User: What is the target?

Model: It is a BrnT family toxin from Pseudomonadota bacteria, possibly one domain of the full protein. The site combines helical residues, including two phenylalanines, with neighbouring strands and largely polar loops.

User: Here are the sequences.

Target: MPKIDYGHTTFEWDDAKNASNKLKHKVSFEAALTVFFDQNHLTQTDFVKDAEQRWRTIGMAENTLILFIGHLVYDDDGTEVIRIITARKATAHERKEYYGNH

Starting nanobody: EVQLQESGGGLVQAGGSLRLSCAASGRTFSYPAMGWFRQAPGKEREFVAEINMLNGATYYADSVKGRFTISRDNAKNTVYLQMNSLKPEDTAVYYCAAKDILTNRWAYWGQGTQVTVSS

Modelled complex:
């Protein structure tokens, strides 16, 4: 499982999930993580599954696509971890949400 | 755990220059953005400049465009604000700030460094 560190935050994912996400949505998790560096990205709680809080982040990747990212957030020994579960192009509604907040 | 420390403030004549530094504790590339804000007595804190820590893009308040330059030392956890053509209106406490990558909000703040521009 790759880990990419940015200070107190680590990005991680399952390699098999990244591969299937690329096939299904044509978006790699490597590209998706650049959304977190968009000055206008939006992060919100989404839903709870199996006692785990799921999060959604909408923002512009470096390749200029507006993406939706489903992810977890947890603490690993003082390090914030963002675990990417899914990434895809934002829907029209999600793009409206993105532009309406800036 | 995130600590920001400003330096380089002081007294300067109008038309002069100062360079502020901000040292960030932690790993290299620890924040999606770092920036500078300022607050004059009796006024609200206002944005001055921002740098994207991934790609280096910069953004400035209109009041400082062309006079101030934000930059980063990639070899160190340090950002700078070069302030040229200073005016008395630039007198303020200058704060270094960093964004939290999850919330995308300015969450980490330094103690501030005083800049005073005399006429």
């Amino acid at each position: 499982m790759p880990k990419i560190d940015y200070g107190h935050t680590t990005f991680e994912w399952d390699d098999a999930k990244n591969a299937s996400n690329k096939l299904k949505h044509k978006v790699s998790f490597e590209a998706a993580l650049t959304v977190f560096f968009d000055q206008n990205h939006l992060t919100q709680t989404d839903f709870v599954k199996d006692a785990e809080q799921r999060w959604r982040t909408i923002g512009m990747a470096e390749n200029t696509l507006i993406l939706f990212i489903g992810h977890l957030v947890y603490d690993d020994d003082g390090t914030e971890v963002i675990r990417i579960i899914t990434a895809r192009k934002a829907t029209a509604h999600e793009r409206k949400e993105y532009y309406g907040n800036h | 755990e995130v600590q920001l420390q400003e330096s380089g403030g002081g007294l300067v004549q109008a038309g002069g220059s100062l360079r502020l530094s901000c040292a960030a504790s932690g790993r290299t590339f620890s924040y999606p953005a770092m920036g500078w804000f300022r607050q004059a007595p009796g006024k609200e804190r206002e944005f001055v400049a921002e740098i994207n820590m991934l790609n280096g893009a910069t953004y400035y308040a209109d009041s400082v465009k062309g006079r101030f330059t934000i930059s980063r030392d990639n070899a160190k956890n340090t950002v700078y604000l070069q302030m040229n053509s200073l005016k008395p209106e630039d007198t303020a406490v200058y704060y270094c700030a960093a964004k939290d990558i999850l919330t995308n909000r300015w969450a980490y703040w330094g103690q501030g460094t005083q800049v005073t521009v005399s006429s």

How do they meet?

Model: Structures are computed, and every effect on binding reflects a prediction model's judgement of the interface, not a measurement. Numbering is sequential along each chain, without an antibody scheme.

The nanobody uses all three binding loops, or CDRs. Its Pro32, Leu54 and Ile101 gather around the target's Phe37, while its Lys99 and Asn104 hydrogen-bond to the target's backbone at Gln39. Each step changes the best design so far, the baseline, and is carried forward only if it does better.

User: What does L54G do in CDR2?

Model: Predicted affinity is much lower. Leu54 rests against the target's Thr34, Phe37 and Glu62, and with glycine the nanobody has no reliable placement. Removing the side chain probably leaves that partly hydrophobic patch uncovered.

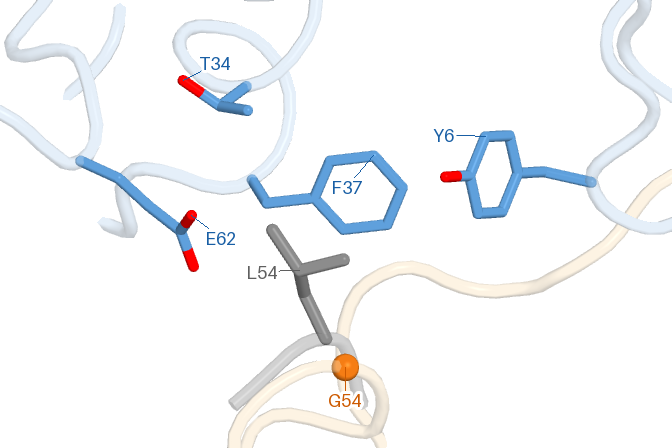
L54G beside the target's Thr34, Phe37 and Glu62, with the old side chain gray, the new one orange and target residues blue. Each close-up shows one of several predicted models, with close polar atoms joined by dashes; the discussion ignores those that don't recur across predictions.

User: And L54I?

Model: It is predicted to weaken binding greatly, and the pose is uncertain. Isoleucine is similarly hydrophobic but branches nearer the backbone, which suggests that shape matters against the target's Phe37.

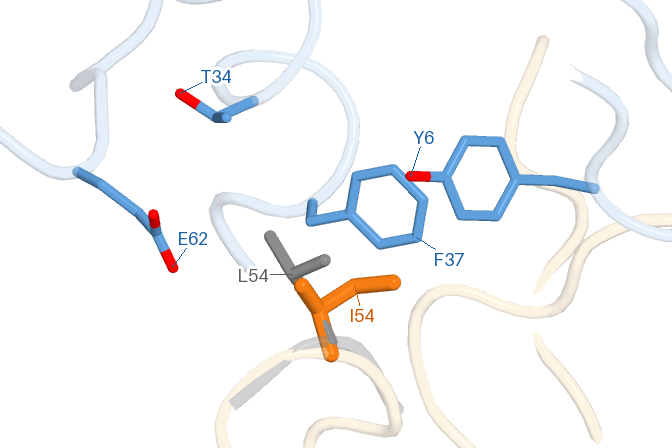
L54I with the target's Tyr6, Thr34, Phe37 and Glu62.

User: What about F29L in CDR1?

Model: Predicted affinity is essentially unchanged. Both side chains only graze the target's Gly7, so the ring seems to add little. The baseline keeps Phe29.

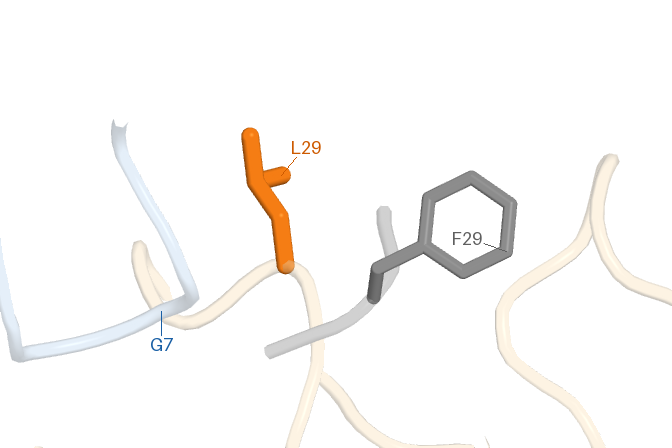
F29L near the target's Gly7.

User: How do E50D and L54P fare together in CDR2?

Model: The modelled interface deteriorates sharply, leaving no dependable pose. Glu50 only brushes the target's Gln39, whereas Leu54 covers its Phe37. Proline shortens that reach and constrains the backbone, though the two effects cannot be separated.

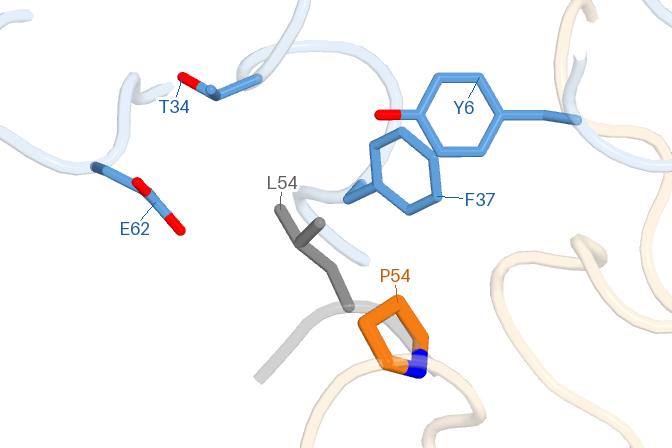
L54P among the target's Tyr6, Thr34, Phe37 and Glu62.

User: What happens with L54F?

Model: Predicted affinity is lower, though it falls less than with glycine or isoleucine. The placement is uncertain. A ring may offer some hydrophobic cover for the target's Thr34 and Phe37 while fitting less well than leucine.

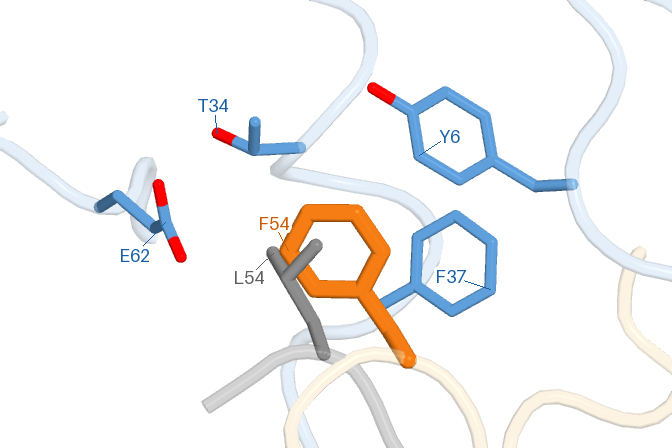
L54F with the target's Tyr6, Thr34, Phe37 and Glu62.

User: And F29Y with N55S?

Model: The pair is predicted to weaken binding, and no clear pose emerges. Phe29 in CDR1 and Asn55 in CDR2 merely skim the target's Gly7 and Glu62 respectively, so their contacts do not explain the loss.

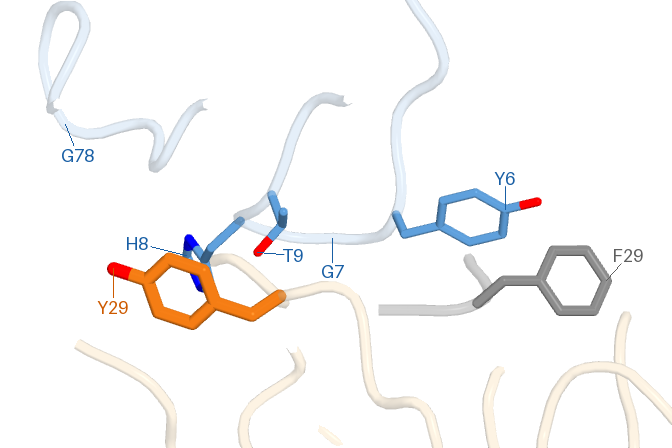
F29Y near the target's Tyr6, Gly7, His8 and Thr9.

User: What about P32F, L54E, Y59R and N104L, across all three loops?

Model: Predicted affinity drops steeply, with no trustworthy pose. The changes put bulk and charge beside the target's Phe37 and replace Tyr59, which hydrogen-bonds to its Gln39. Leucine also cannot reproduce Asn104's side-chain bonds to the target's backbone at Gln39 and His41. Any of these could contribute.

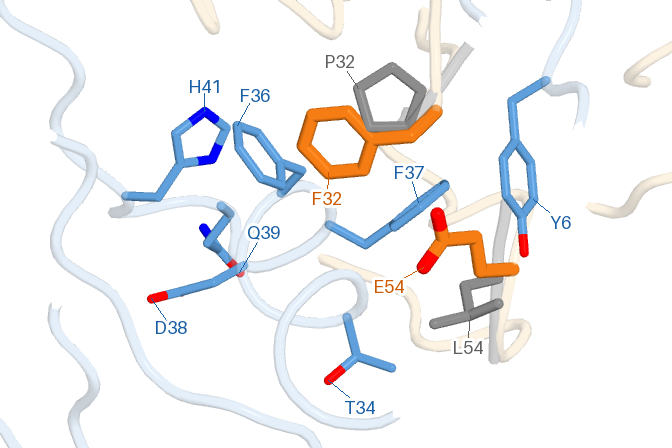
L54E and P32F around the target's Thr34, Phe36, Phe37 and Gln39.

User: How about F29W in CDR1, with K99H, I101V and L102I in CDR3?

Model: The modelled interface deteriorates greatly, and the pose is unresolved. In the baseline, Lys99 bonds to the target's Gln39 backbone, Ile101 meets its Thr9, Phe11, Phe36 and Phe37, and Leu102 its Thr43 and Val73. Shorter or differently branched side chains may spoil this fit, but no change is isolated.

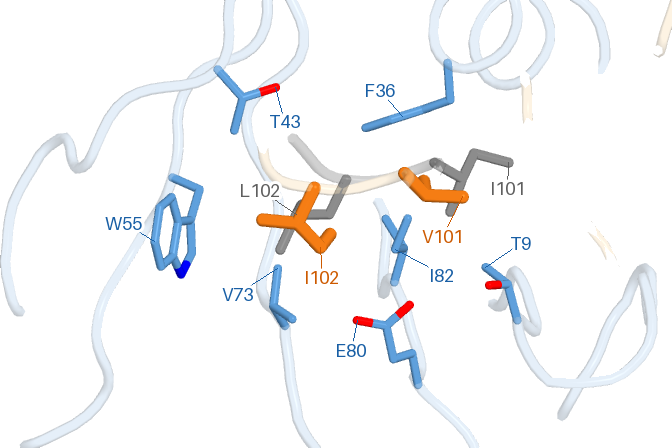
I101V and L102I with the target's Thr9, Phe36, Thr43 and Val73.

User: What do F29S and P32S do in CDR1?

Model: Predicted affinity is higher, and both enter the baseline. Ser32 keeps proline's contact with the target's Phe37, while position 29 shifts from grazing its Gly7 to grazing its His8, Thr9 and Glu80. Small polar residues may let the loop settle differently, though neither earns the credit alone.

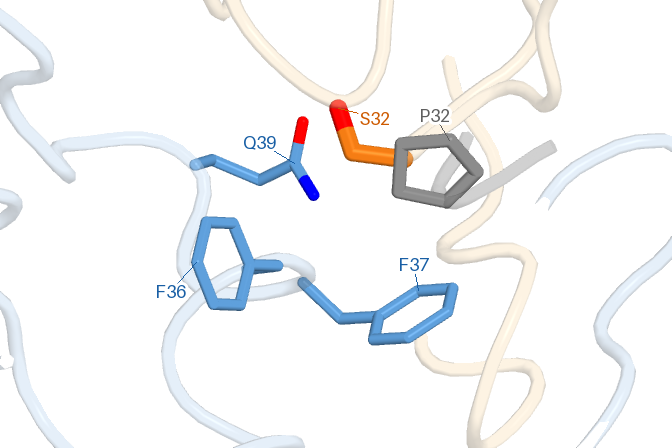
P32S beside the target's Phe36, Phe37 and Gln39.

User: And R27L, S32Q, N55K and L102V, spread over the three loops?

Model: They are predicted to weaken binding severely, with no convincing placement. Leucine cannot make Arg27's hydrogen bond to the target's Gly78 backbone. Glutamine may crowd the target's Phe37, and valine has less reach toward its Thr43 and Val73. The individual costs are unknown.

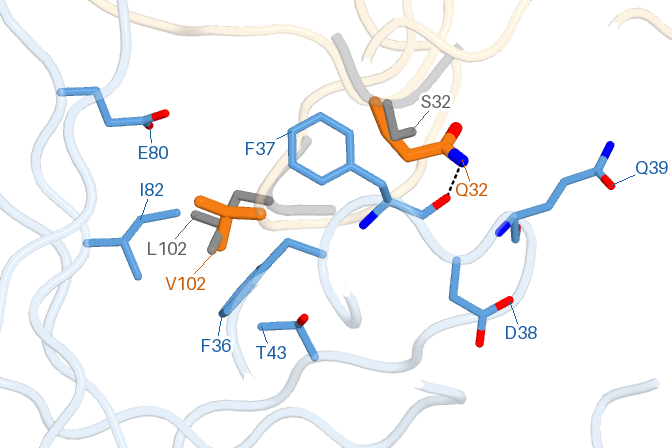
L102V and S32Q with the target's Phe37, Gln39, Thr43 and Ile82.

User: What about Y31R, M53L, Y59V and R105T, also across all three?

Model: The modelled interface improves, and all four join the baseline. Tyr31 and Met53 only skim the target's Phe37, but Arg31 and Leu53 both lie against its His8. Arg31 also hydrogen-bonds to that histidine and, through its backbone, to the target's Thr9. Positions 59 and 105 have no lasting contact on either side of this step.

Elsewhere, Thr28 gains a backbone bond with the target's Glu80 and Ser32 bonds to its Gln39, while Ile101 leaves the target's Phe37 and Leu102 its Thr43. A closer grip by CDR1 may outweigh those losses, but the gain belongs to the group.

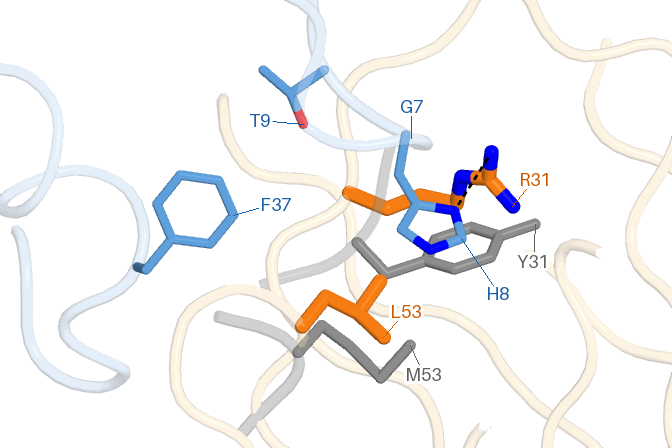
Y31R and M53L around the target's His8, Thr9 and Phe37.

User: How does L102N fare in CDR3?

Model: Predicted affinity is far lower, and the pose becomes unreliable. Leu102 sits against the target's Val73, a nonpolar partner that probably suits an amide poorly.

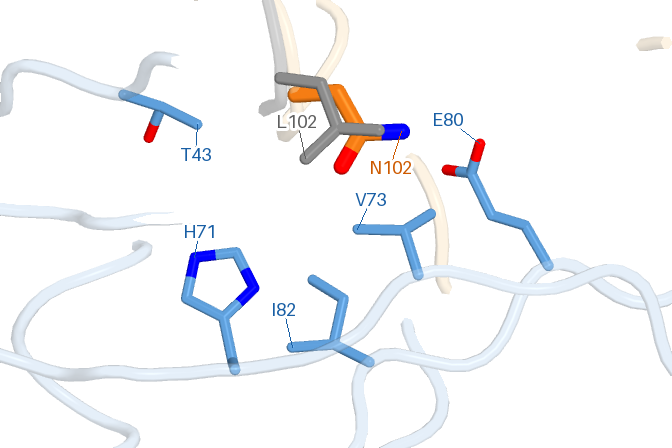
L102N with the target's Thr43, Val73 and Ile82.

User: And L102W?

Model: The modelled interface deteriorates markedly. Tryptophan keeps the contact with the target's Val73, reaches its Phe36, Thr43, His71 and Ile82, and hydrogen-bonds to its Glu80. Meanwhile Ile101 loses the target's Thr9. The contacts do not readily explain so large a drop, though the bulky ring may displace the loop. More contact need not mean a better fit.

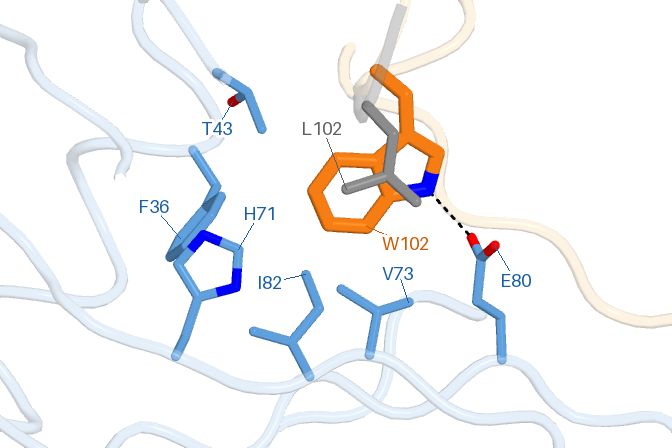
L102W among the target's Phe36, Thr43, His71, Val73, Glu80 and Ile82.

User: What do S30I in CDR1 and N52S in CDR2 do?

Model: Together they are predicted to weaken binding substantially, with no settled pose. Ser30 lies against the target's Thr9 and bonds to its Glu80 through both backbone and hydroxyl, and isoleucine lacks that hydroxyl. Serine at 52 may be too short for Asn52's bond to the target's Phe37 backbone. Either could matter.

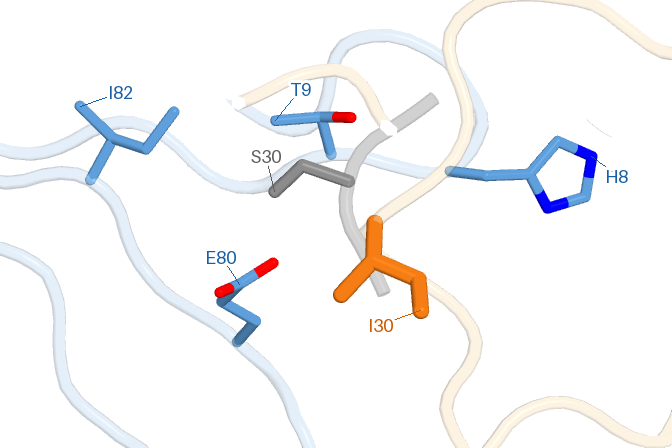
S30I beside the target's His8, Thr9 and Glu80.

User: What about N52M with L53Y in CDR2?

Model: Predicted affinity falls a long way, and the placement is doubtful. Methionine cannot donate Asn52's bond to the target's Phe37 backbone, and tyrosine may be too large where Leu53 meets its His8. Their shares are unclear.

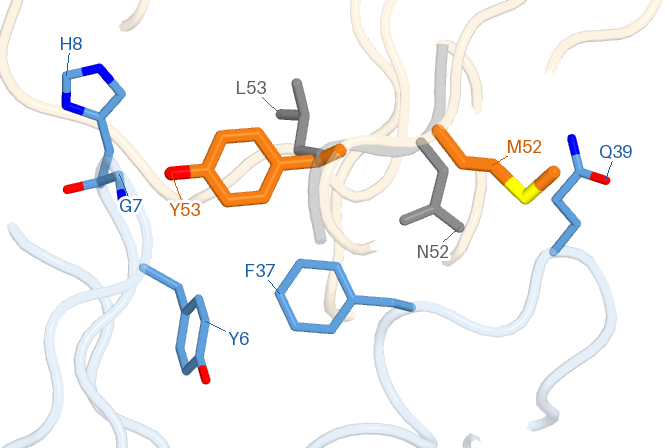
L53Y and N52M with the target's His8, Phe37 and Gln39.

User: And S30A, L53T, L54F and K99E?

Model: The modelled interface deteriorates heavily, with no credible pose. The set removes the hydroxyl bonding to the target's Glu80, shortens the side chain against its His8 and reverses the charge beside its Gln39. L54F is unfavorable alone in an earlier baseline, but need not account for the whole loss.

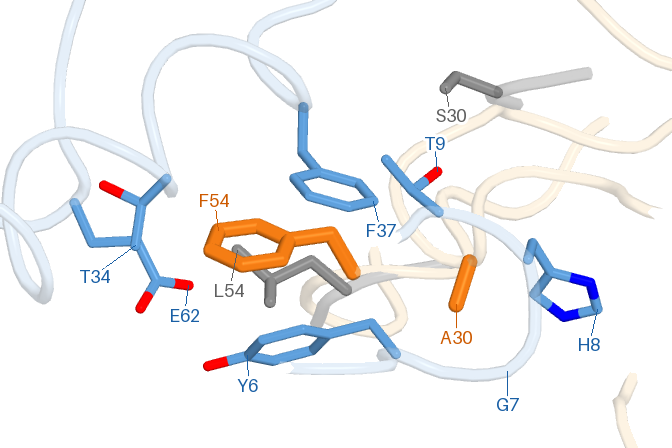
L54F and S30A near the target's Tyr6, Thr9, Thr34 and Phe37.

User: How do S32N, L54I, I101F and N104T fare?

Model: Predicted affinity is much lower, and the pose is indeterminate. L54I is costly alone in the starting design. In addition, phenylalanine may overfill Ile101's place against the target's Phe36 and Ile82, while the changes at 32 and 104 may disturb hydrogen bonds around its Gln39 and His41.

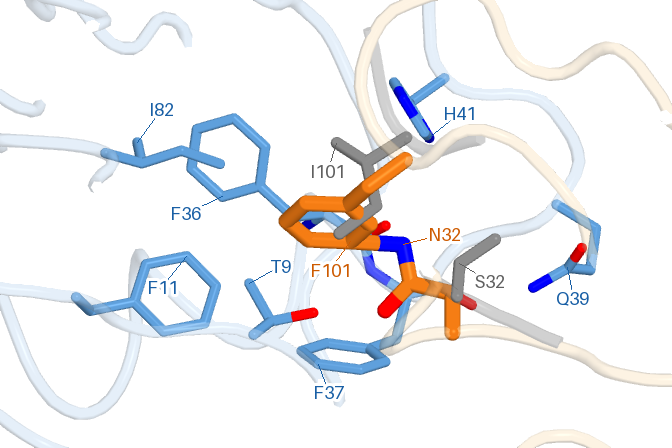
I101F and S32N with the target's Phe36, Phe37, Gln39, His41 and Ile82.

User: What does S30E do in CDR1?

Model: It is predicted to weaken binding. Glu30 hydrogen-bonds to the target's Thr9 but gives up serine's bonds to its Glu80, plausibly because the two acids repel. Thr28 also loses its bond to the target's Glu80, and Arg31 its bond to Thr9. CDR3 regains contact with the target's Phe37 and Thr43, apparently without compensating.

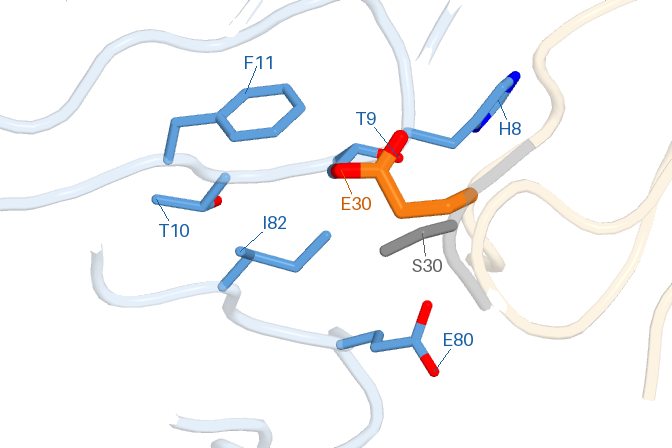
S30E near the target's His8, Thr9 and Glu80.

User: And T103S in CDR3?

Model: Predicted affinity is much higher, making this the new baseline. Neither residue has a steady contact with the target. Elsewhere, Arg31 trades its side-chain bond to the target's His8 for backbone bonds, and Asn104 settles against its His41. Leu54 loses contact with the target's Glu62, and Asn77 loses a bond to its His8. Dropping a methyl group may let CDR3 adjust, but the contacts do not clearly explain the size of the gain.

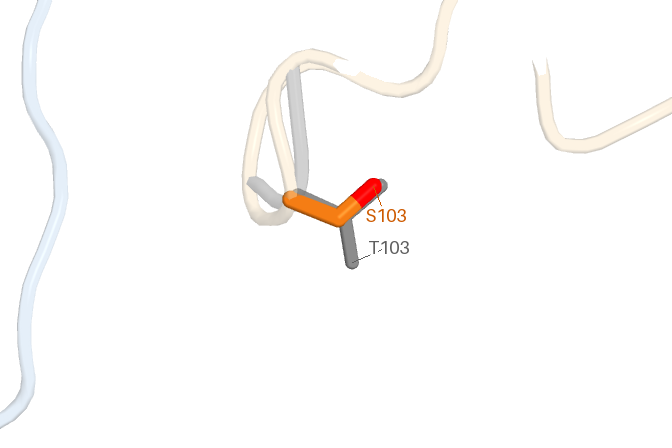
T103S, with no target residue close enough to be drawn.

User: Which design comes out best overall?

Model: The one carrying F29S, Y31R, P32S, M53L, Y59V, T103S and R105T. Its interface is modelled with confidence, and its predicted affinity is far above the starting nanobody's.

Final sequence: EVQLQESGGGLVQAGGSLRLSCAASGRTSSRSAMGWFRQAPGKEREFVAEINLLNGATVYADSVKGRFTISRDNAKNTVYLQMNSLKPEDTAVYYCAAKDILSNTWAYWGQGTQVTVSS

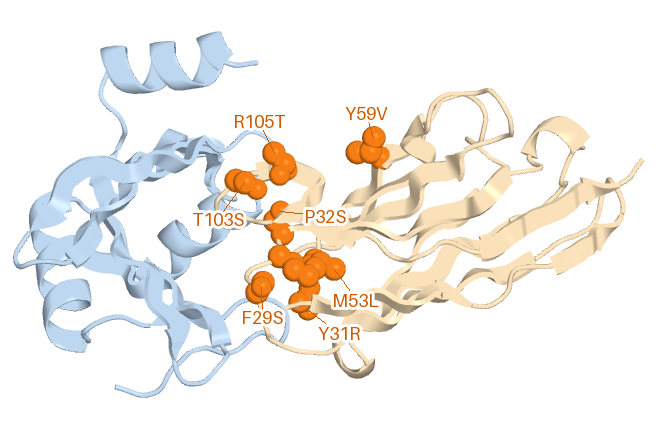
The final complex, with the target pale blue, the nanobody pale orange and side chains that differ from the start as orange spheres.

User: What does this target want from a binder?

Model: The predictions favor closely fitted aliphatic side chains surrounded by hydrogen bonds. The clearest preferences are Leu54 against the target's Tyr6, Thr34 and Phe37, Leu102 against its Val73, and Ser30 bonding to its Glu80. Serine is also favored over threonine at 103, probably indirectly.

Other positions are changed only in groups, so their preferences are less certain. Ile101 covers the target's Phe36 and Ile82, and Arg31 and Leu53 engage its His8. Ser32 and Lys99 supply polar partners for the target's Gln39, while the amides of Asn52 and Asn104 bond to its backbone at Phe37, Gln39 and His41.

The predictions argue against shrinking, enlarging or rebranching Leu54, putting asparagine or tryptophan at 102, and placing an acid at 30 beside the target's Glu80.